The target was a TonB C-terminal domain-containing protein from Bacteroidota.

Target sequence: MKNILIISLFLLLNQGLMAQERKLIESKEEIIQQATLELDKAMEAPEGVLYVFGQEKKITGEYTLQLTIRDKGNVVSVFVADKKDWNIPSQNSLKDKLLDFRFSFKMPKNKDYKFTYVFKF

Starting minibinder, 90 residues: SVEEIIREYEEQLEEDRRQLEHNIRQFKREVREQLRMIRDAIEEGDPREEVERLIEELRQMIITYFQDLIVLGQDVERQAEEFIEALRRQ

Predicted complex (target, then binder):
Amino acid sequence: MKNILIISLFLLLNQGLMAQERKLIESKEEIIQQATLELDKAMEAPEGVLYVFGQEKKITGEYTLQLTIRDKGNVVSVFVADKKDWNIPSQNSLKDKLLDFRFSFKMPKNKDYKFTYVFKF
Amino acid sequence: SVEEIIREYEEQLEEDRRQLEHNIRQFKREVREQLRMIRDAIEEGDPREEVERLIEELRQMIITYFQDLIVLGQDVERQAEEFIEALRRQ
Repeated sequence: MKNILIISLFLLLNQGLMAQERKLIESKEEIIQQATLELDKAMEAPEGVLYVFGQEKKITGEYTLQLTIRDKGNVVSVFVADKKDWNIPSQNSLKDKLLDFRFSFKMPKNKDYKFTYVFKF
Repeated sequence: SVEEIIREYEEQLEEDRRQLEHNIRQFKREVREQLRMIRDAIEEGDPREEVERLIEELRQMIITYFQDLIVLGQDVERQAEEFIEALRRQ
């Protein structure tokens, strides 16, 4: 009886510890730096999620995108500032994918952060 | 075969239609979000320069959208020319 209660409490404590909150980053400079790092990793061959997506959708072109990101690590706006060797299906697919992309960290509420990233496919 | 050439062109036109519809939906979403940012900046009393920057971004979004429509039209025209040439070779 005592052993079952201890095991149950241990499991509850481990569930709480495993559900740790994502890191809050408050500095604009650090936010952009971390976001850029995560996009770099996402674009890395052969396993990066954006690299794999680009291969699956046969995306071609080079896209200079201005991304707006918000408190939960979400992308709320994607503006195409420049592009070359592009086509409309590739642009549409890339923009949709980025609007679903989530960064691993949180940012201050009530602020939007804008930065530029160059996607090369 | 003539029938295959026609089928391929019809499939291309259908794909062009789907991509245009998708592009319109993305544009509407982008404009809505930009308008929300502009409204929020005005309601929060943000500096005039910030509100004007957001409006200029909206203007650039609209310009880019219509430039993309021009490119789509050029692609559709090129596809029609390729279709006509394929028919001539039959």

All structures and binding effects described here were computed rather than measured.

## Variant 1: N23->L

N23->L, when placed in the starting design, shifted predicted binding strongly in the binder's favor. The asparagine, in helix 1, had only grazed target Q91 and N92, whereas leucine packed against target I88. Farther along the helix, binder R29, E30 and E33 gained contacts with the target strand spanning V76 to V78, although binder Q26 and D68 lost some packing. A nonpolar side chain probably suited the neighborhood of I88 better than a poorly engaged amide. This variant became the current lead.

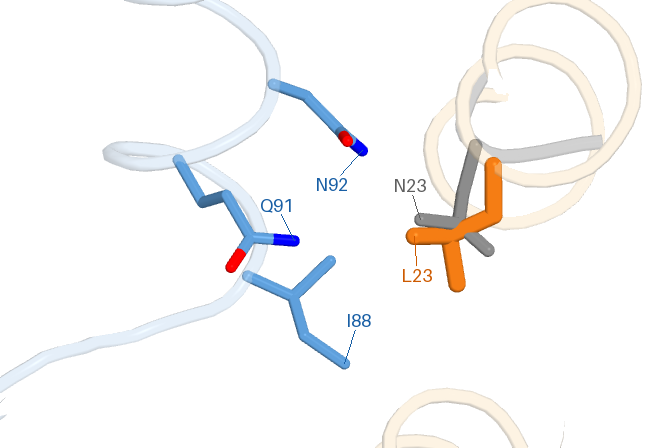
N23->L near target I88, Q91 and N92, with the old side chain in gray, the new one in orange and target residues in blue. Dashes in these pictures mark polar contacts in a single prediction; the text goes by what most predictions agree on, which may be fewer bonds.

## Variant 2: E33->V/M61->I

The E33->V/M61->I variant was predicted to bind far more tightly than the current lead. In helix 1, E33 had formed a salt bridge with target R70 but also sat near the negative charge of target D112. Valine gave up both interactions, kept the packing on target V76 and S77, and added target T68. In helix 2, isoleucine lay against target F79, as methionine had. Less repulsion and a snug fit at position 33 may explain the gain, but neither mutation was tested alone. Both were carried forward.

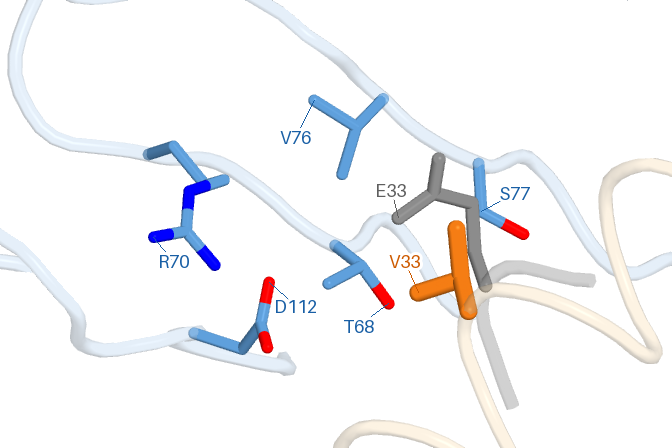
E33->V among target T68, R70, V76, S77 and D112.

## Variant 3: D68->S

Versus the current lead, the D68->S variant was computed to be much the weaker binder. From helix 2, aspartate had made a salt bridge with target K83 and a hydrogen bond with target Q91. Serine, shorter and uncharged, hardly reached either, which suggested that this site depended on the particular fit of aspartate. D68 was retained.

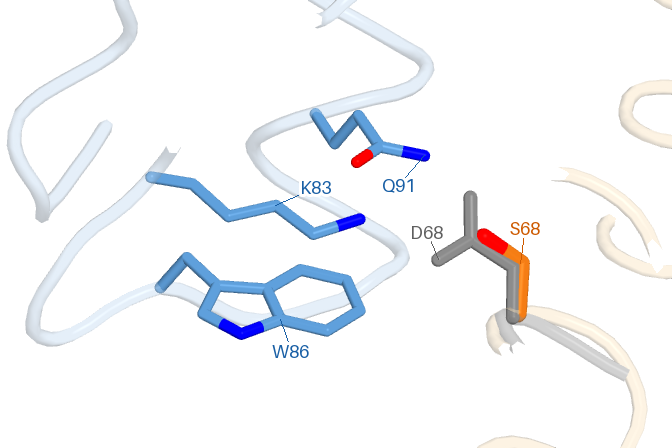
D68->S beside target K83, W86 and Q91.

## Variant 4: V33->N

Between V33->N and the current lead, the predicted advantage went to the lead. Asparagine formed a hydrogen bond with target T68 and still packed on T68 and S77, but it lost valine's contact with target V76. Burying an amide costs it favorable interactions with water, and the new hydrogen bond may not have repaid that cost. Valine stayed.

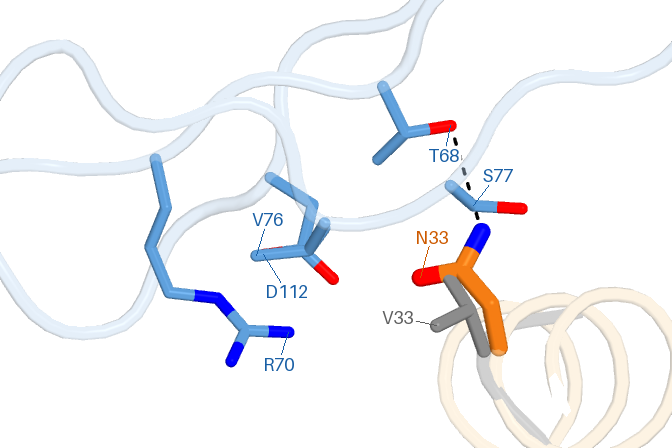
V33->N with target T68, R70, V76, S77 and D112.

## Variant 5: R36->F/E57->H

R36->F/E57->H in the binder greatly weakened predicted binding. R36, in helix 1, had paired with target D112 and packed against target R70, while phenylalanine found no lasting partner. E57, in helix 2, had paired with target K114, while histidine rested on target F79 instead. Binder Q34 also lost its hydrogen bond to K114. Removing salt bridges was the likely cause, though the damage could not be divided between the mutations. Neither was kept.

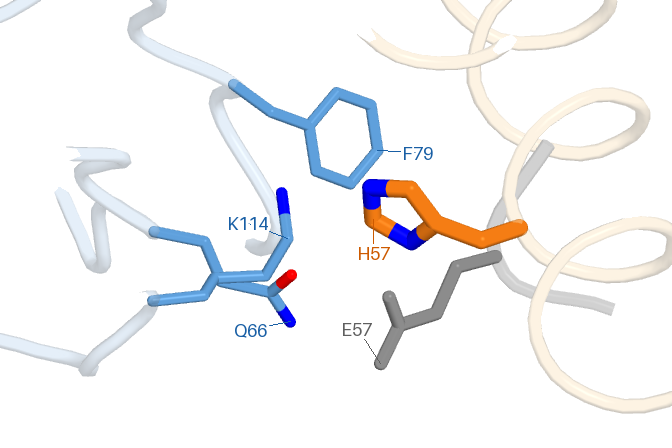
E57->H near target Q66, F79 and K114.

## Variant 6: Q26->Y

Grafting Q26->Y onto the current lead left its modelled grip on the target about the same. The helix 1 glutamine had only brushed the target, whereas tyrosine packed on target N92, K95 and L99 and formed hydrogen bonds with D96 and the N92 backbone. Meanwhile, binder H22 lost its own hydrogen bond to D96, so gains and losses may have cancelled. A longer list of contacts did not make a better design, and the mutation was set aside.

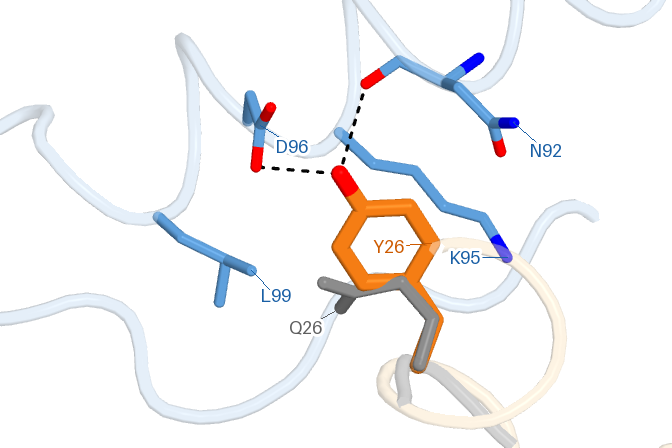
Q26->Y alongside target N92, K95, D96 and L99.

## Variant 7: Q19->Y/D68->W

Q19->Y/D68->W, when placed in the current lead, shifted predicted binding sharply for the worse. Q19, in helix 1, had packed on target I88 and P89 and formed a hydrogen bond with target N92, while binder D68 had held target K83 and Q91. The variant could not be placed reliably on the target, so its contacts were unknown. Either aromatic ring may have crowded this end of the interface. The lead stood.

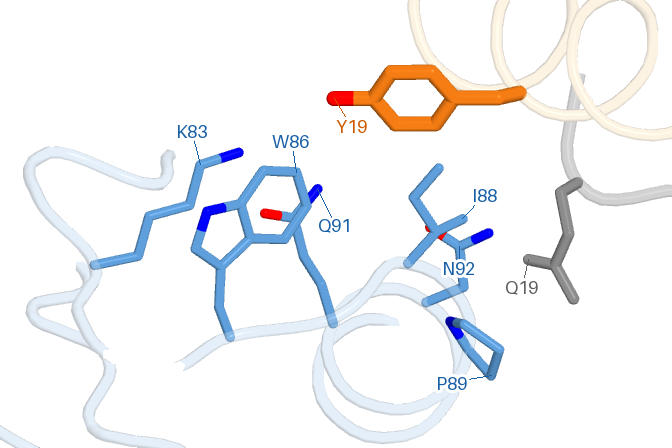
Q19->Y with target K83, W86, I88, P89, Q91 and N92.

## Variant 8: Q19->M/V33->K/D68->W

The complex between the target and the Q19->M/V33->K/D68->W variant was predicted to be far looser than that of the current lead. Again, no trustworthy arrangement emerged. Tryptophan could not reproduce the salt bridge from binder D68 to target K83, and lysine put a long, charged side chain where valine had fitted against the target's strands. Either was a plausible cause, as was losing the amide of binder Q19. None of the mutations advanced.

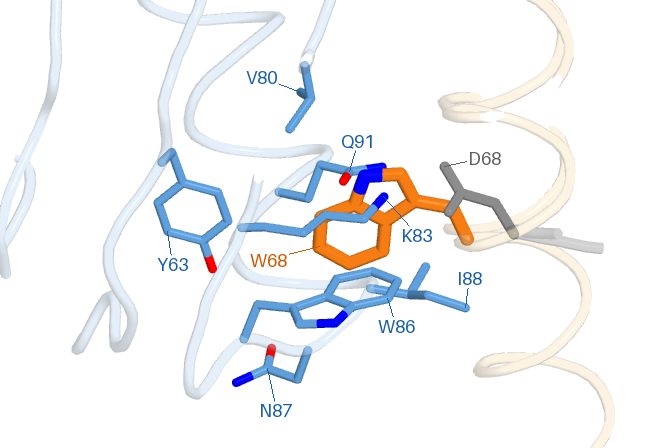
D68->W, with the variant laid onto the earlier design's pose, near target Y63, V80, K83, W86, N87, I88 and Q91.

## Variant 9: E57->L/V71->F

Compared with the current lead, the E57->L/V71->F variant was expected to be the weaker binder. Both positions lay in helix 2. Leucine still touched target K114 but could not form glutamate's salt bridge, and phenylalanine packed on target W86 and I88, the same partners valine had. The lost charge pair seemed the simpler explanation, although a poor fit of the larger ring could not be excluded. Both mutations were dropped.

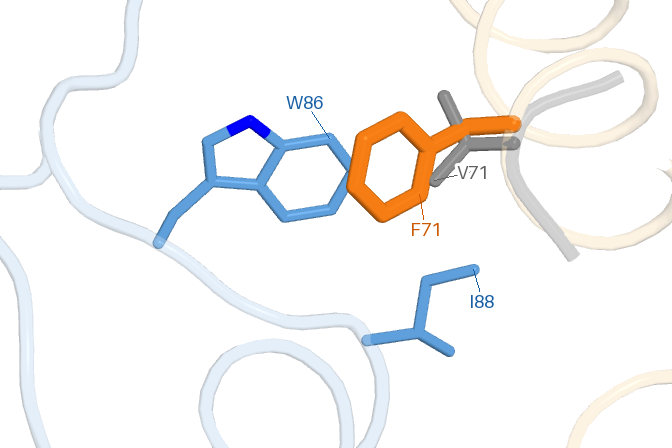
V71->F beside target W86 and I88.

## Variant 10: Q26->N/Q60->M

Q26->N/Q60->M against the current lead was roughly a tie in predicted binding. Asparagine packed on target K95, which glutamine had only skimmed, and methionine took over the contact between Q60, in helix 2, and target F79. Neither added a hydrogen bond or salt bridge, which may be why so little changed. The pair was not adopted.

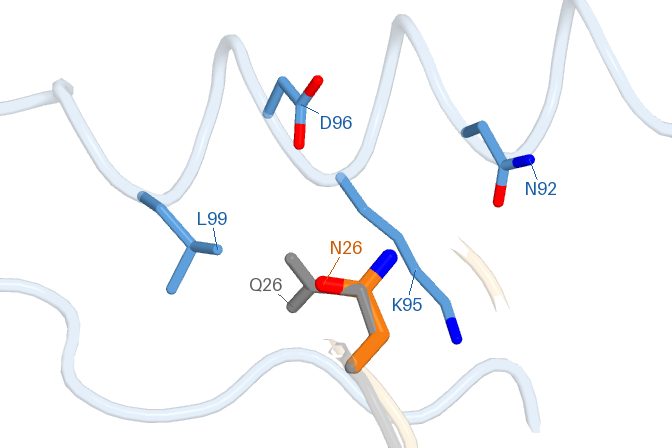
Q26->N near target N92, K95, D96 and L99.

## Variant 11: V33->M

V33->M in the binder's first helix severely weakened computed binding. Methionine kept the packing on target V76 and S77 but lost T68. Nearby, binder R36 and M37 stopped packing on target R70 and D112, respectively. Being nonpolar was apparently not enough here: the site seemed to need valine's compact, branched shape, and a longer chain may have unsettled its neighbors. V33 was retained.

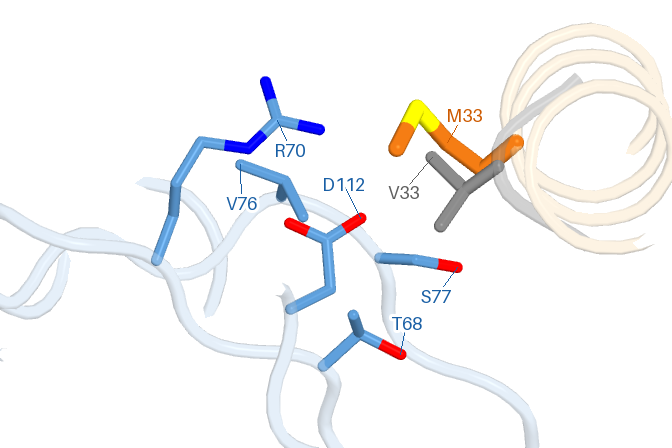
V33->M among target T68, R70, V76, S77 and D112.

## Variant 12: D68->E

Grafting D68->E onto the current lead greatly loosened its predicted grip. Glutamate kept both the salt bridge with target K83 and the hydrogen bond with target Q91, so the local contacts did not explain the result. Elsewhere, binder Q19 lost its hold on target P89 and N92, and binder Q60 came away from target F79. Accommodating the extra methylene group may have nudged the binder out of position. Aspartate stayed.

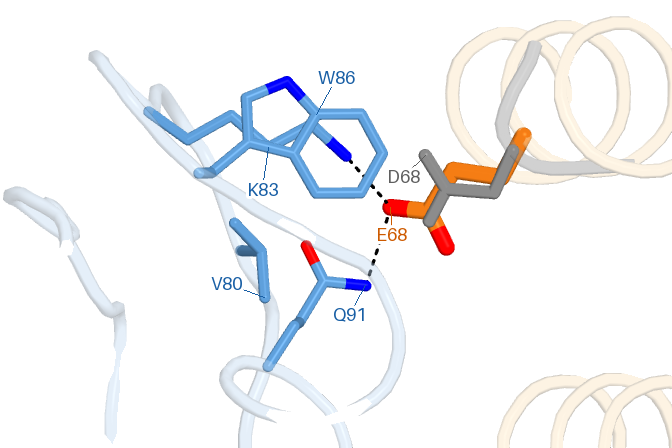
D68->E with target V80, K83, W86 and Q91.

## Variant 13: Q19->D

Q19->D, when placed in the current lead, left predicted binding about where it was. Aspartate preserved the packing on target I88 and the hydrogen bond to target N92, while giving up target P89. The position appeared to tolerate a shorter, charged side chain that could still reach N92. With no clear benefit, the mutation was left out.

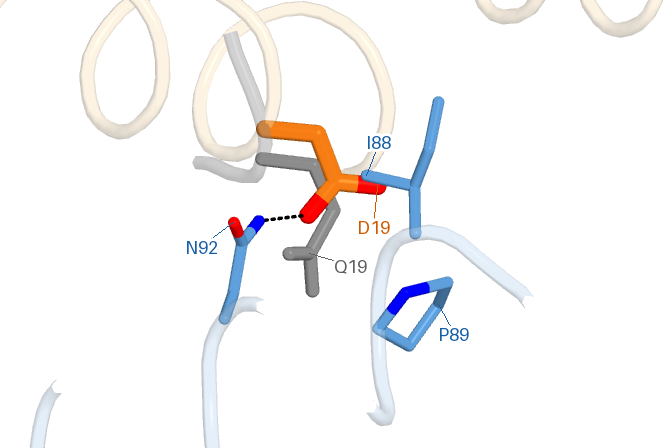
Q19->D beside target I88, P89 and N92.

## Variant 14: E82->Q

The E82->Q variant was modelled as binding about as tightly as the current lead. Neither glutamate nor glutamine at this helix 2 position made a persistent contact with the target, so removing the charge presumably had little to act on. The lead was unchanged.

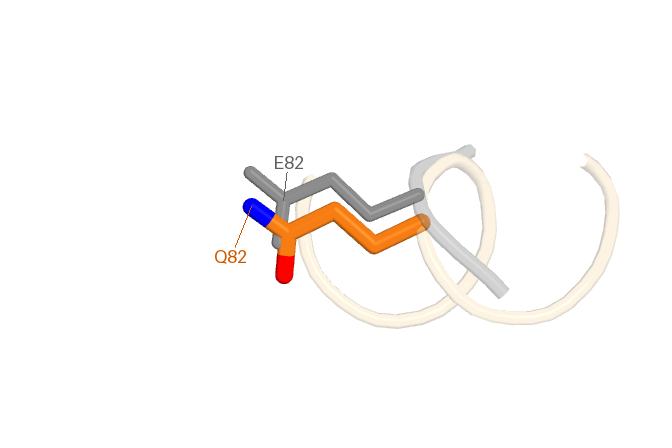
E82->Q, with no target residue close enough to be drawn.

## Variant 15: Q60->W

Versus the current lead, the Q60->W variant was predicted to be about an equally good binder. Tryptophan packed on target F79, as glutamine had, and added a hydrogen bond to the backbone of target A81. Together with the earlier methionine, this suggested a roomy position where quite different side chains could cover F79 to similar effect. Q60 was kept.

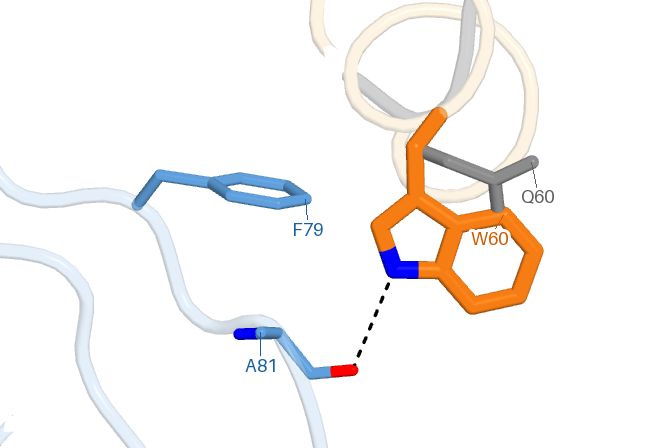
Q60->W near target F79 and A81.

## Variant 16: E57->R

Between E57->R and the current lead, the lead held a large advantage in computed binding. Arginine formed a hydrogen bond with target Q66 and packed on target F79, but it replaced the salt bridge to target K114 with a nearby positive charge. Repulsion probably outweighed the new contacts. This single mutation supported what the histidine and leucine variants had only suggested, that binder position 57 favored an acid. Glutamate remained.

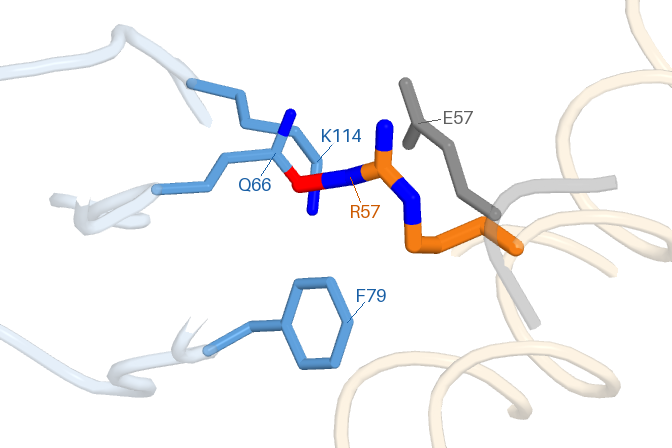
E57->R with target Q66, F79 and K114.

## Variant 17: H22->A/Q26->N/Q34->E

H22->A/Q26->N/Q34->E in the binder's first helix strengthened predicted binding. Alanine kept histidine's packing on target N92 but lost its contacts with target D96, which formed a salt bridge with binder R25 instead. N26 packed on target K95, and E34 turned a hydrogen bond with target K114 into a salt bridge. Binder L23 also regained the packing on target I88 that it had lost in variant 2.

Better charge pairing was a plausible source of the gain, especially as Q26->N had been part of a neutral pair before, but no mutation could be credited individually. The variant became the current lead.

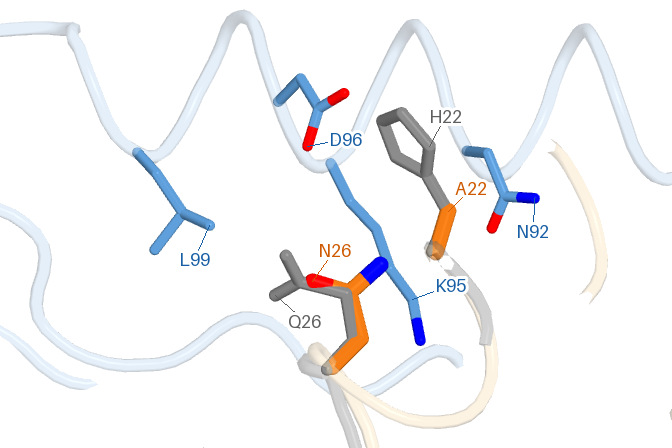
H22->A/Q26->N alongside target N92, K95, D96 and L99.

## Variant 18: R36->N

Grafting R36->N onto the new lead left its expected grip essentially unchanged. Arginine had formed a salt bridge with target D112 while lying against the positively charged target R70, and asparagine made no stable contact. Attraction and repulsion may have nearly balanced, making arginine dispensable. This also hinted that E57->H had done more harm than R36->F in variant 5, though the replacement and the background differed. R36 was kept.

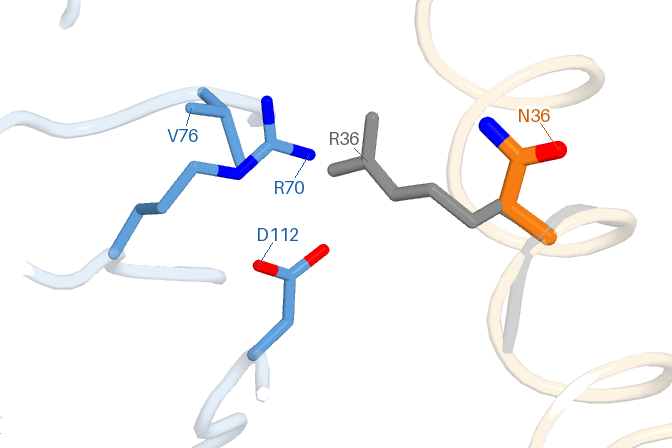
R36->N near target R70, V76 and D112.

## The final design

The best design overall was variant 17, which carried N23->L/E33->V/M61->I from the earlier leads together with H22->A/Q26->N/Q34->E. It was predicted to bind far better than the starting design, and its interface was modelled with confidence.

Final sequence: SVEEIIREYEEQLEEDRRQLEALIRNFKREVRVELRMIRDAIEEGDPREEVERLIEELRQIIITYFQDLIVLGQDVERQAEEFIEALRRQ

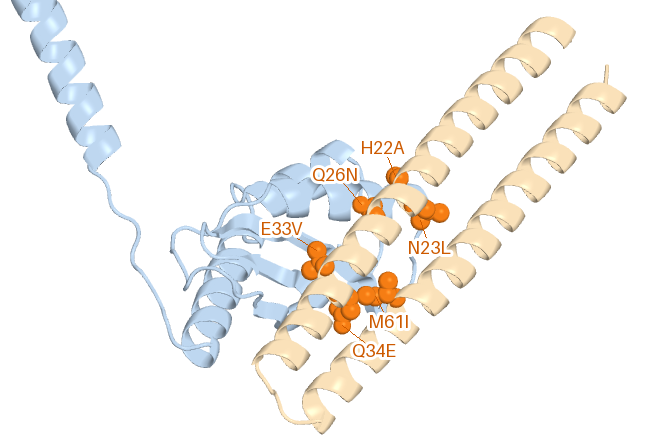
The whole final complex, with the target in pale blue, the binder in pale orange and the side chains that differ from the start as orange spheres.

## What this target wants from a binder

The predictions favored acidic side chains facing the target's lysines: binder D68 at K83, E57 and E34 at K114, and E30 at K95. The evidence was strongest for E57 and for D68, where even glutamate was a poor substitute. E34 arrived with other mutations, and E30 was never varied.

They also favored aliphatic packing, with binder L23 beside target I88 and a compact valine at binder position 33 against target T68, V76 and S77. Binder I61 covered target F79, and binder V71 and L72 met the patch formed by target W86 and I88, although their separate contributions were not established.

Binder positions 26, 60 and 82 tolerated the substitutions tried, as did position 19 with aspartate and position 36 with asparagine, and extra contacts from aromatic rings at 26 or 60 brought no clear gain. The predictions argued against a polar or long side chain at 33, losing or reversing the negative charge at 57, and shortening or enlarging the aspartate at 68.